Client: A tryptophan sits in the site I care about, on a peptidylprolyl isomerase from the Candida/Lodderomyces clade.

The target sequence is: MKFSTVYIAFSTFVASSLASSPPSSDELKIDILNQVECKRKSQKGDTISVHYKGTLEDGTKFDSSWDRGIPLPFVIGQNQVITCWEEGLLDMCIGEKRKLWCHPSIAYGERGIGPIPPNAALIFETELVDIAGVKKEEEGEEEKKDAKGDDEEIERDEL

My starting minibinder, 64 residues long, is: QPYGYSPPLLKALEYTAAVHSPIVIDDFKKESRKYAYGYLDEHEKENGGKNAELVKKIREALAQ

Predicted structure:
């Protein structure tokens, strides 16, 4: 009796060791909600901070970082979060927003956890808030120039 | 009165959220608890008793 039985049952849950492949479109669906240009996108090994709202398919909210005002930090690519996020939050620009649909097989499967029932597909609205050590893209020439007043005066004078 | 959170207090909040998030796996919850305590200590060293009620709530959440 005791703790060993729990660990043994958990450890028999080892997935097959076939060649790793990304989730299929039947398992992970990604909608990019805004267009953000950047030179440096999120990649494996980055420490990222993410805002999110998570719901079940029926719309029941189970978590929201926006409600707390505090984004969630983790290192993508080190299995610190569910597989849906490990795959769905790669190649993102800071400020990019994505809607992820996660089949239960890349979330909590038959187990569930807390407010997430067994066999639940999950829906996340996400925003990449920051990549540690990466400077947010400043608007290049566009931001450095206060074009409001100068362009107006120049155009008036050219006649 | 305007009250702002110090940078280490914001970090402590972030890692406390990770400790309790259903998205985060258990090993990273353990690491996040350590990070959160460290940032709380940094906040208190640099800012004294500022935000004491919030600091107390964070320590209670981390103790669970």
């Amino acid at each position: 009796m005791k703790f060993s039985t729990v660990y043994i049952a958990f450890s028999t849950f080892v997935a097959s060791s076939l060649a790793s492949s990304p989730p299929s479109s039947d398992e992970l669906k990604i909608d990019i909600l805004n267009q953000v240009e950047c030179k440096r996108k999120s990649q494996k090994g980055d420490t990222i901070s993410v805002h999110y709202k998570g719901t079940l398919e029926d719309g029941t909210k189970f978590d929201s970082s926006w409600d707390r005002g505090i984004p969630l930090p983790f290192v993508i690519g080190q299995n610190q979060v569910i597989t849906c996020w490990e795959e769905g939050l790669l190649d993102m620009c800071i400020g990019e927003k994505r809607k992820l649909w996660c089949h239960p097989s890349i979330a909590y499967g038959e187990r569930g956890i807390g407010p997430i029932p067994p066999n639940a597909a999950l829906i996340f609205e996400t925003e990449l808030v920051d990549i540690a050590g990466v400077k947010k893209e400043e608007e290049g020439e566009e931001e450095k120039k206060d074009a409001k007043g100068d362009d107006e005066e120049i155009e008036r004078d050219e006649l | 009165q305007p009250y702002g959170y110090s940078p280490p207090l914001l970090k402590a909040l972030e890692y406390t959220a990770a400790v309790h998030s259903p998205i985060v796996i258990d090993d990273f919850k353990k690491e996040s608890r350590k990070y959160a305590y460290g940032y709380l200590d940094e906040h208190e060293k640099e800012n004294g008793g500022k935000n004491a009620e919030l600091v107390k709530k964070i320590r209670e959440a981390l103790a669970q």

Consultant: That binder is the current lead until another beats it. Every structure and effect I describe comes from a computed prediction of the interface, not from a measurement.

Client: Evaluate how I23L with I25P affects this binder.

Consultant: The binder's loop puts Ile23 against that tryptophan, Trp85, and target Tyr52, Val81, Ile82 and Phe124. Binder Ile25 touches target Asn79, Gln80 and Val81. Their backbones hydrogen-bond to target Ile82 and Gln80, respectively. This design probably underperforms the current lead by far, and has no reliable placement. Proline lacks a backbone NH, which may break the Gln80 bond, but the two mutations aren't separated here.

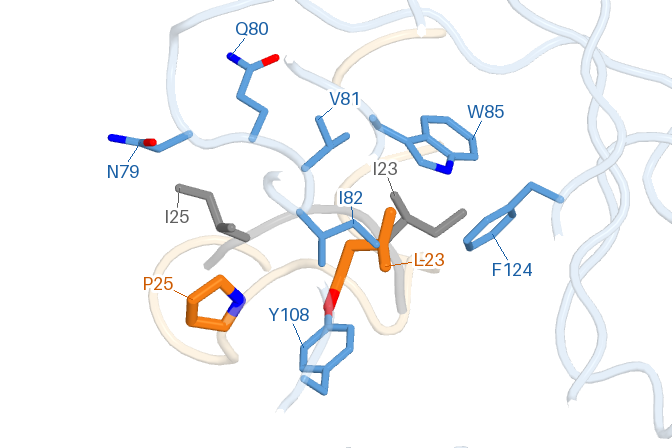
I23L and I25P near target Gln80, Ile82 and Trp85, with old side chains gray, new ones orange and target residues blue. In every panel, a dashed line is a polar contact in that particular model; the description keeps to bonds found in a majority of the models.

Client: Does F28L undermine the current lead or build on it?

Consultant: Phe28, in the binder's second helix, rests against target Phe74 and Gln80. The mutation is predicted to undermine it badly, leaving the docking uncertain. Leucine probably cannot replace the broad aromatic face.

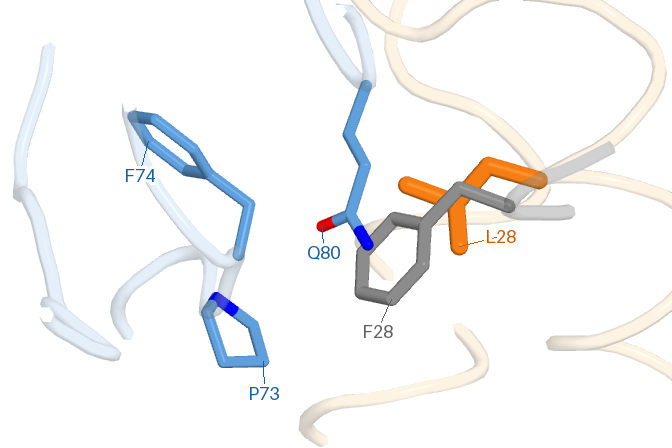
F28L beside target Pro73, Phe74 and Gln80.

Client: What does E14W do to binding?

Consultant: Glu14, in the binder's first helix, lies along target Ile70, Pro71 and Pro73. Predicted binding weakens, and no clear arrangement emerges. A rigid indole may be too bulky for that surface.

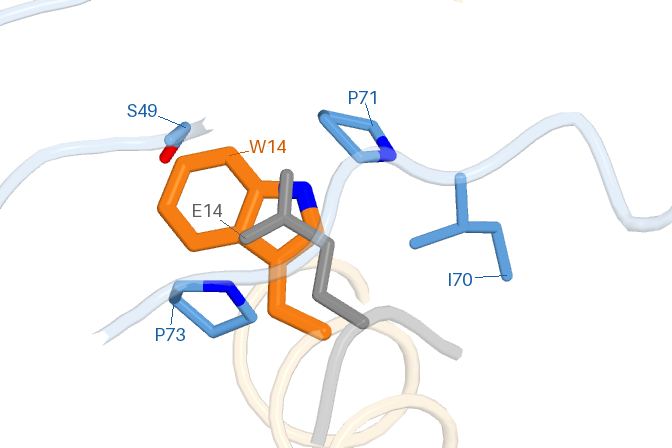
E14W beside target Ile70, Pro71 and Pro73.

Client: How does F28I compare with the current lead?

Consultant: It removes the ring that meets target Phe74 and Gln80. It probably falls far behind, with no dependable fit. As with leucine, hydrophobicity alone seems insufficient.

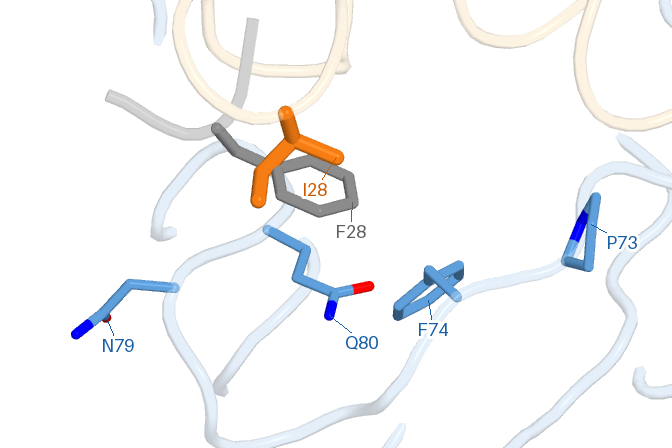
F28I near target Phe74, Asn79 and Gln80.

Client: Does E14Q cost the binder anything, or add something?

Consultant: The glutamate touches target Ile70, Pro71 and Pro73. The design is predicted to keep pace, so the lead stays. Glutamine retains Ile70 and Pro73, while binder Ser21 gains a hydrogen bond to target Asp63. The negative charge appears dispensable.

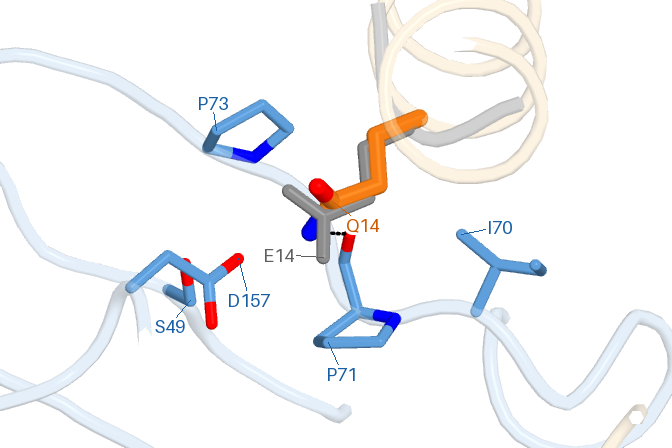
E14Q with target Ile70, Pro71 and Pro73.

Client: What does S21M do to binding?

Consultant: Ser21, in the binder's loop, hydrogen-bonds to target Tyr52. Modelled binding weakens sharply, and the binder's position becomes unclear. Methionine lacks the hydroxyl and may crowd the pocket's edge.

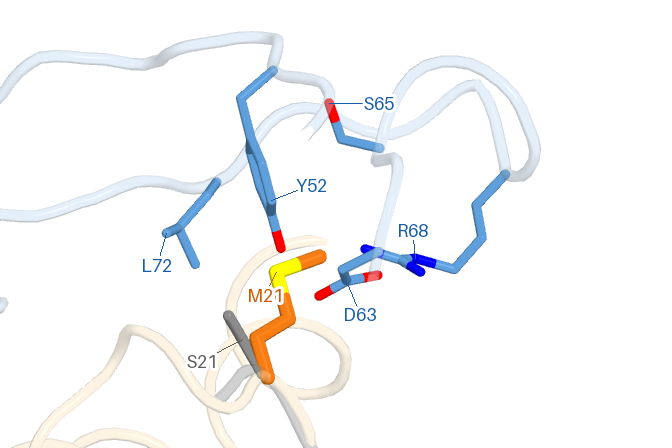
S21M among target Tyr52, Asp63 and Arg68.

Client: Evaluate I23L together with F28Y.

Consultant: Binder Ile23 fills the target's Trp85 pocket, and binder Phe28 meets target Phe74 and Gln80. The pair probably underperforms the current lead. No trustworthy complex results, so I can't say whether the altered branching or the added hydroxyl is responsible.

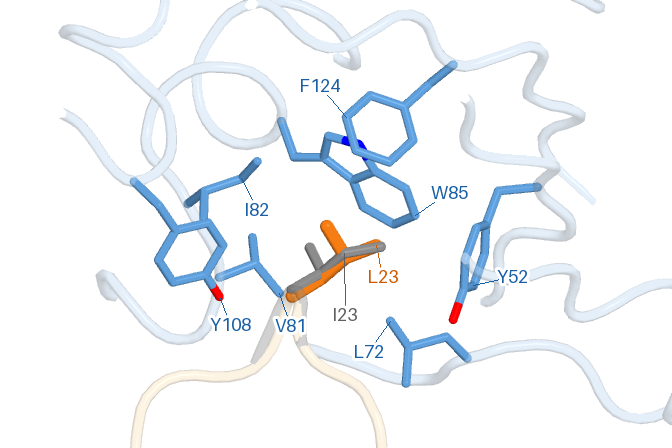
I23L with target Tyr52, Trp85 and Phe124.

Client: Does I23W undermine the current lead or build on it?

Consultant: The isoleucine nestles among target Tyr52, Val81, Ile82, Trp85 and Phe124. The prediction is a severe setback, without a settled binding mode. Tryptophan is probably too large for this pocket.

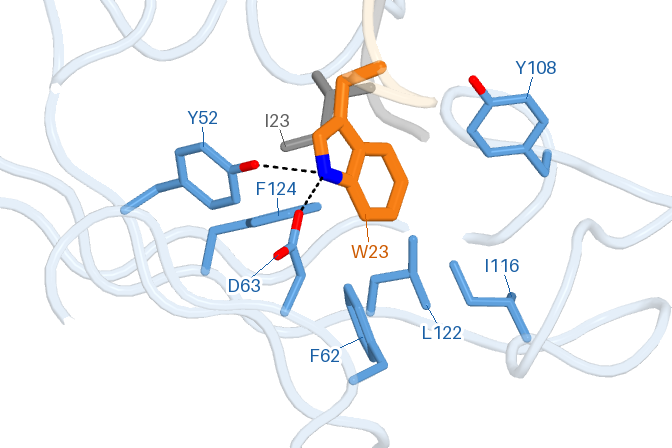
I23W among target Tyr52, Phe62, Tyr108 and Phe124.

Client: What does V24Q do to binding?

Consultant: Val24, in the binder's loop, leans on target Leu72. Binding is expected to weaken, and the new geometry is uncertain. A polar amide is likely a poor partner for leucine's hydrocarbon side chain.

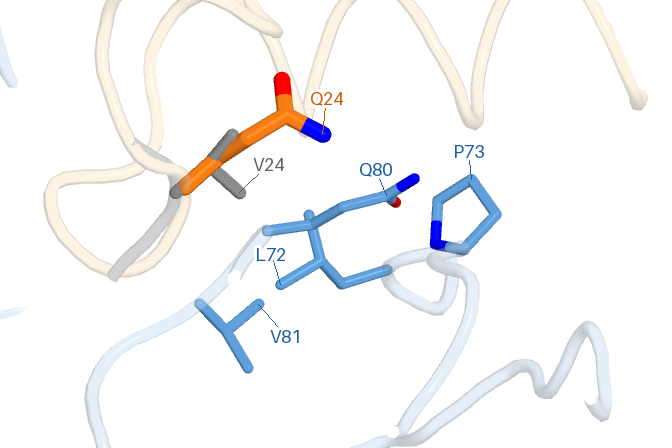
V24Q near target Leu72, Pro73 and Val81.

Client: Evaluate F28W against the current lead.

Consultant: The phenylalanine contacts target Phe74 and Gln80. Tryptophan probably underperforms, though less severely than leucine or isoleucine. Its contacts can't be assigned reliably, but the ranking suggests a preference for an aromatic ring of phenylalanine's size.

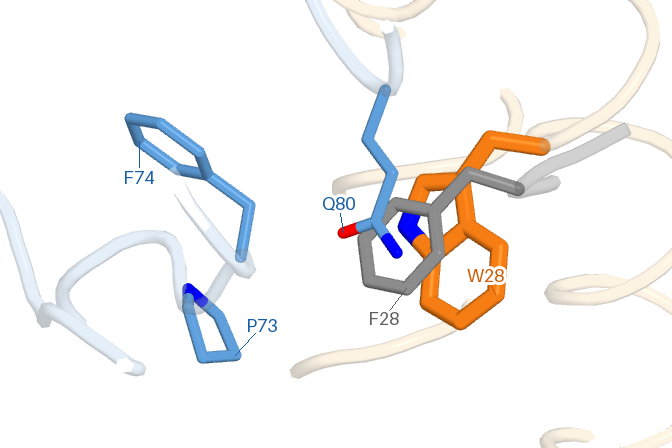
F28W beside target Pro73, Phe74 and Gln80.

Client: Does A18M set the binder back or move it forward?

Consultant: Ala18, in the binder's first helix, only grazes target Leu72. The mutation is predicted to set it back, with no convincing placement. Perhaps the helix lies too close to the target for a long side chain there.

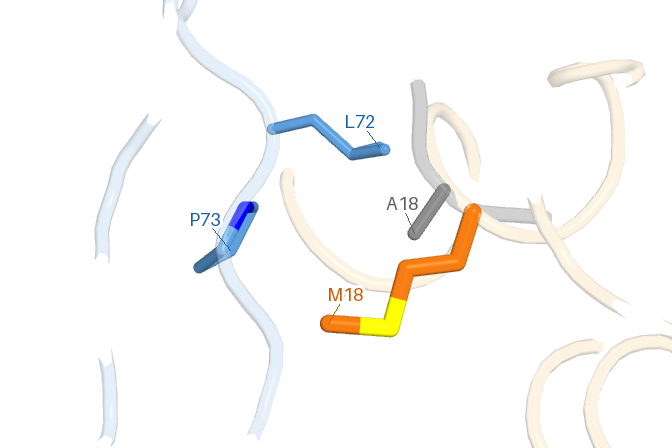
A18M near target Leu72 and Pro73.

Client: What does A17V do to binding?

Consultant: Binder Ala17, next door, brushes target Arg68 and Leu72. Computed binding weakens, even though valine now presses against target Arg68 and Ile70. The contacts don't explain the loss.

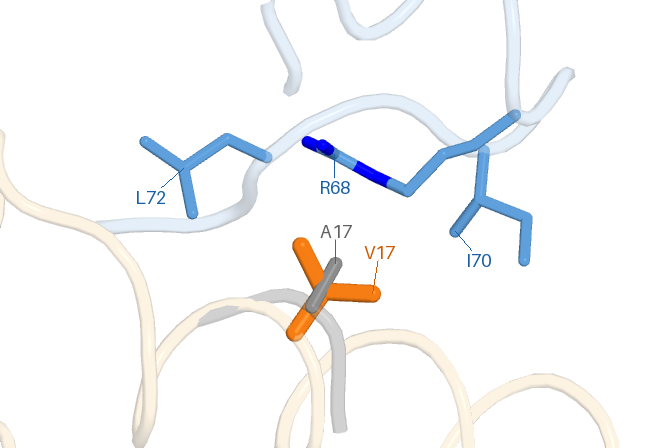
A17V with target Arg68, Ile70 and Leu72.

Client: How does E14D compare with the current lead?

Consultant: It shortens the side chain that reaches target Ile70, Pro71 and Pro73. It probably underperforms by a wide margin, and the docking is unresolved. Since glutamine is tolerated, reach may matter: aspartate offers less hydrocarbon to this nonpolar patch and also favors helices less.

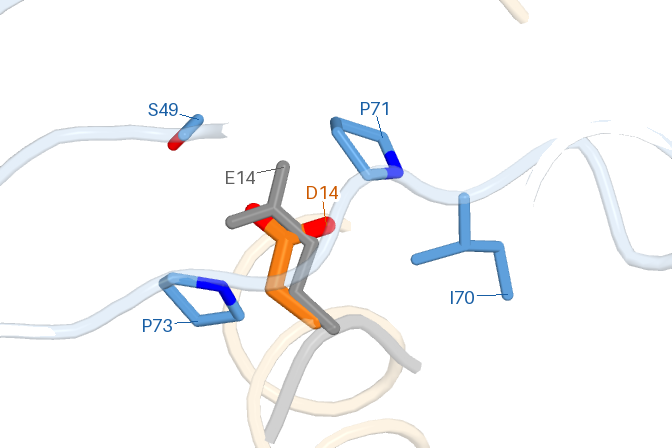
E14D beside target Ile70, Pro71 and Pro73.

Client: Does L10I undermine the current lead or build on it?

Consultant: Leu10, in the binder's first helix, makes no consistent contact with the target. The design is predicted to keep pace, and the lead stays. Isoleucine makes none either, which likely explains the indifference.

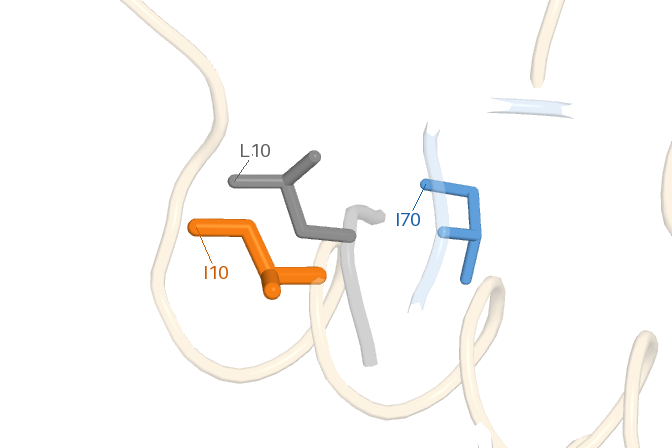
L10I shown with target Ile70.

Client: What does I23A do to binding?

Consultant: The isoleucine occupies the pocket around target Tyr52, Trp85 and Phe124. Predicted binding weakens greatly, and the binder finds no definite seat. A lone methyl group probably leaves the cavity mostly empty.

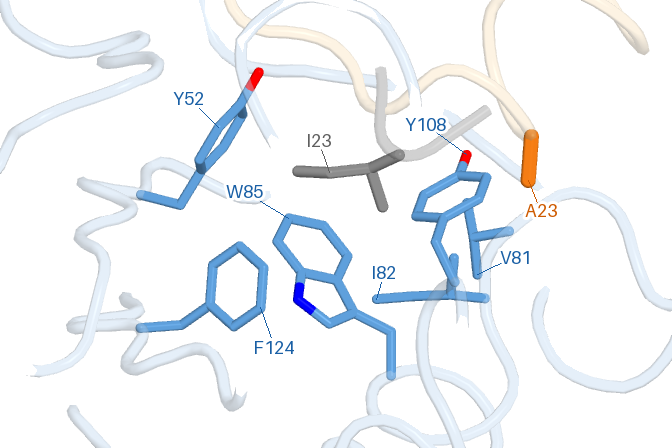
I23A laid onto the earlier design's pose, among target Tyr52, Trp85 and Phe124.

Client: Evaluate E14M together with P22I.

Consultant: Binder Glu14 lies on target Ile70, Pro71 and Pro73. Binder Pro22, in the loop, touches target Phe62 and Asp63, and its backbone hydrogen-bonds to target Tyr108. This design probably outperforms the current lead by far, and takes over with both mutations.

Methionine keeps the same partners, plausibly suiting them as a flexible, nonpolar chain. Binder Ile22 keeps Phe62 and the Tyr108 bond, and trades Asp63 for target Pro115 and Ile116. Better hydrophobic matching could help at both positions, so neither mutation gets sole credit.

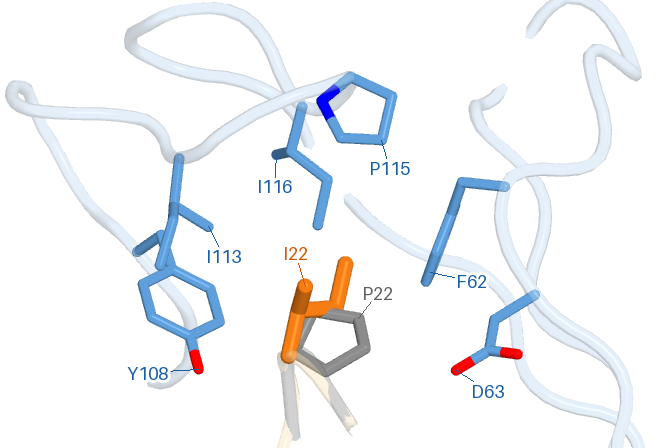
P22I among target Phe62, Tyr108, Pro115 and Ile116.

Client: Does I25S undermine that lead or build on it?

Consultant: Binder Ile25 now touches target Gln80 and Val81, with a backbone-to-backbone hydrogen bond to Gln80. The mutation is predicted to build on it, and is carried forward. Serine lets go of Val81 but keeps the Gln80 contact and bond, and binder Ile23 gains a backbone hydrogen bond to target Tyr108. A smaller side chain may let the loop settle better.

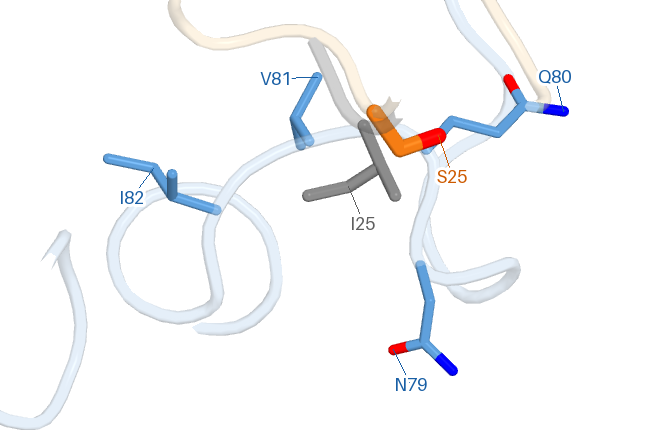
I25S beside target Asn79, Gln80 and Val81.

Client: What does I23L alone do to binding?

Consultant: In the current lead, Ile23 contacts target Tyr52, Leu72, Trp85 and Phe124, with backbone bonds to target Ile82 and Tyr108. Predicted binding strengthens, making this the new lead. Leucine keeps all of those and adds packing against Ile82, although binder Ser21 loses its bond to target Tyr52.

Leucine's branching may fit the pocket better in this version of the loop. The earlier losses involving I23L could therefore reflect its companion mutations or the different surroundings.

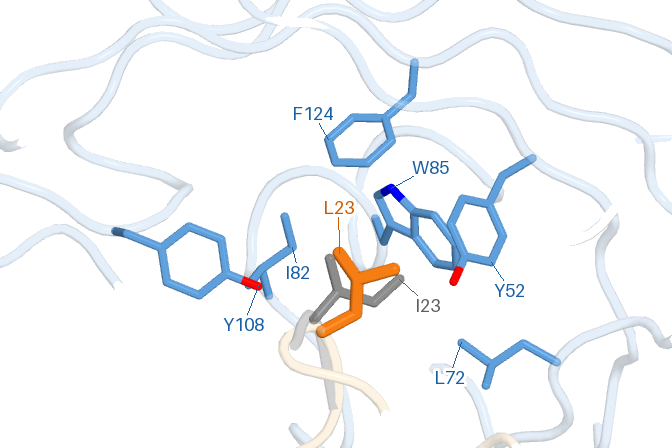
I23L among target Tyr52, Ile82, Trp85 and Tyr108.

Client: Evaluate L13A against the current lead.

Consultant: Leu13, in the binder's first helix, rests on target Ile70. The design probably matches the lead, so leucine stays. Alanine still touches Ile70, and binder Tyr5 joins it there, perhaps compensating for the lost bulk.

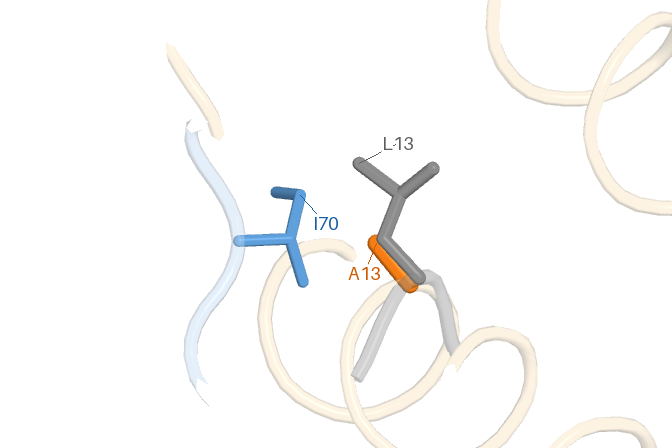
L13A beside target Ile70.

Client: Which design is best overall?

Consultant: The one carrying E14M, P22I, I23L and I25S. It is predicted to bind far better than the starting design, and its interface is modelled with confidence.

Its sequence is: QPYGYSPPLLKALMYTAAVHSILVSDDFKKESRKYAYGYLDEHEKENGGKNAELVKKIREALAQ

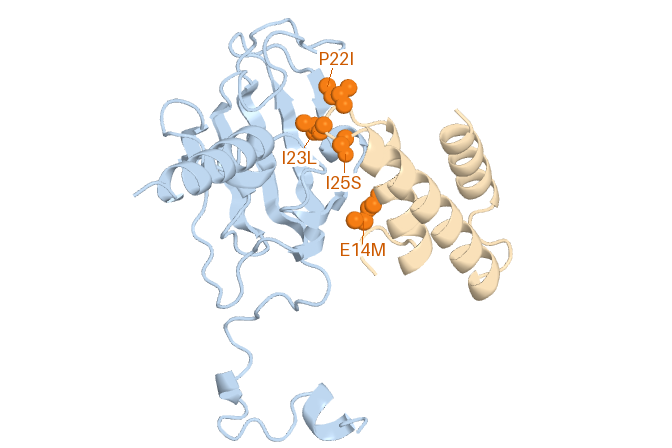
The whole final complex, with the target pale blue, the binder pale orange and side chains that differ from the start as orange spheres.

Client: So what does this target want from a binder?

Consultant: The predictions favor a loop that seats a medium-sized aliphatic residue, here binder Leu23, in the pocket formed by target Tyr52, Leu72, Ile82, Trp85 and Phe124. Backbone hydrogen bonds to target Gln80, Ile82 and Tyr108 hold that loop. Alongside, they favor nonpolar Val24 against target Leu72 and a small serine at binder position 25.

On the binder's helices, they favor Phe28 against target Phe74, and a long, unbranched side chain at 14 across target Ile70, Pro71 and Pro73. Binder Met14 is supported only jointly with Ile22, which in the best design meets target Phe62, Ile113 and Ile116. Binder positions 10 and 13 tolerate the one substitution tried at each.

In the binder, the predictions argue against alanine or tryptophan at 23, aliphatic residues or tryptophan at 28, aspartate or tryptophan at 14, glutamine at 24 and possibly proline at 25. They also favor keeping Ala17, Ala18 and Ser21 small, since the larger replacement tried at each lowers predicted binding.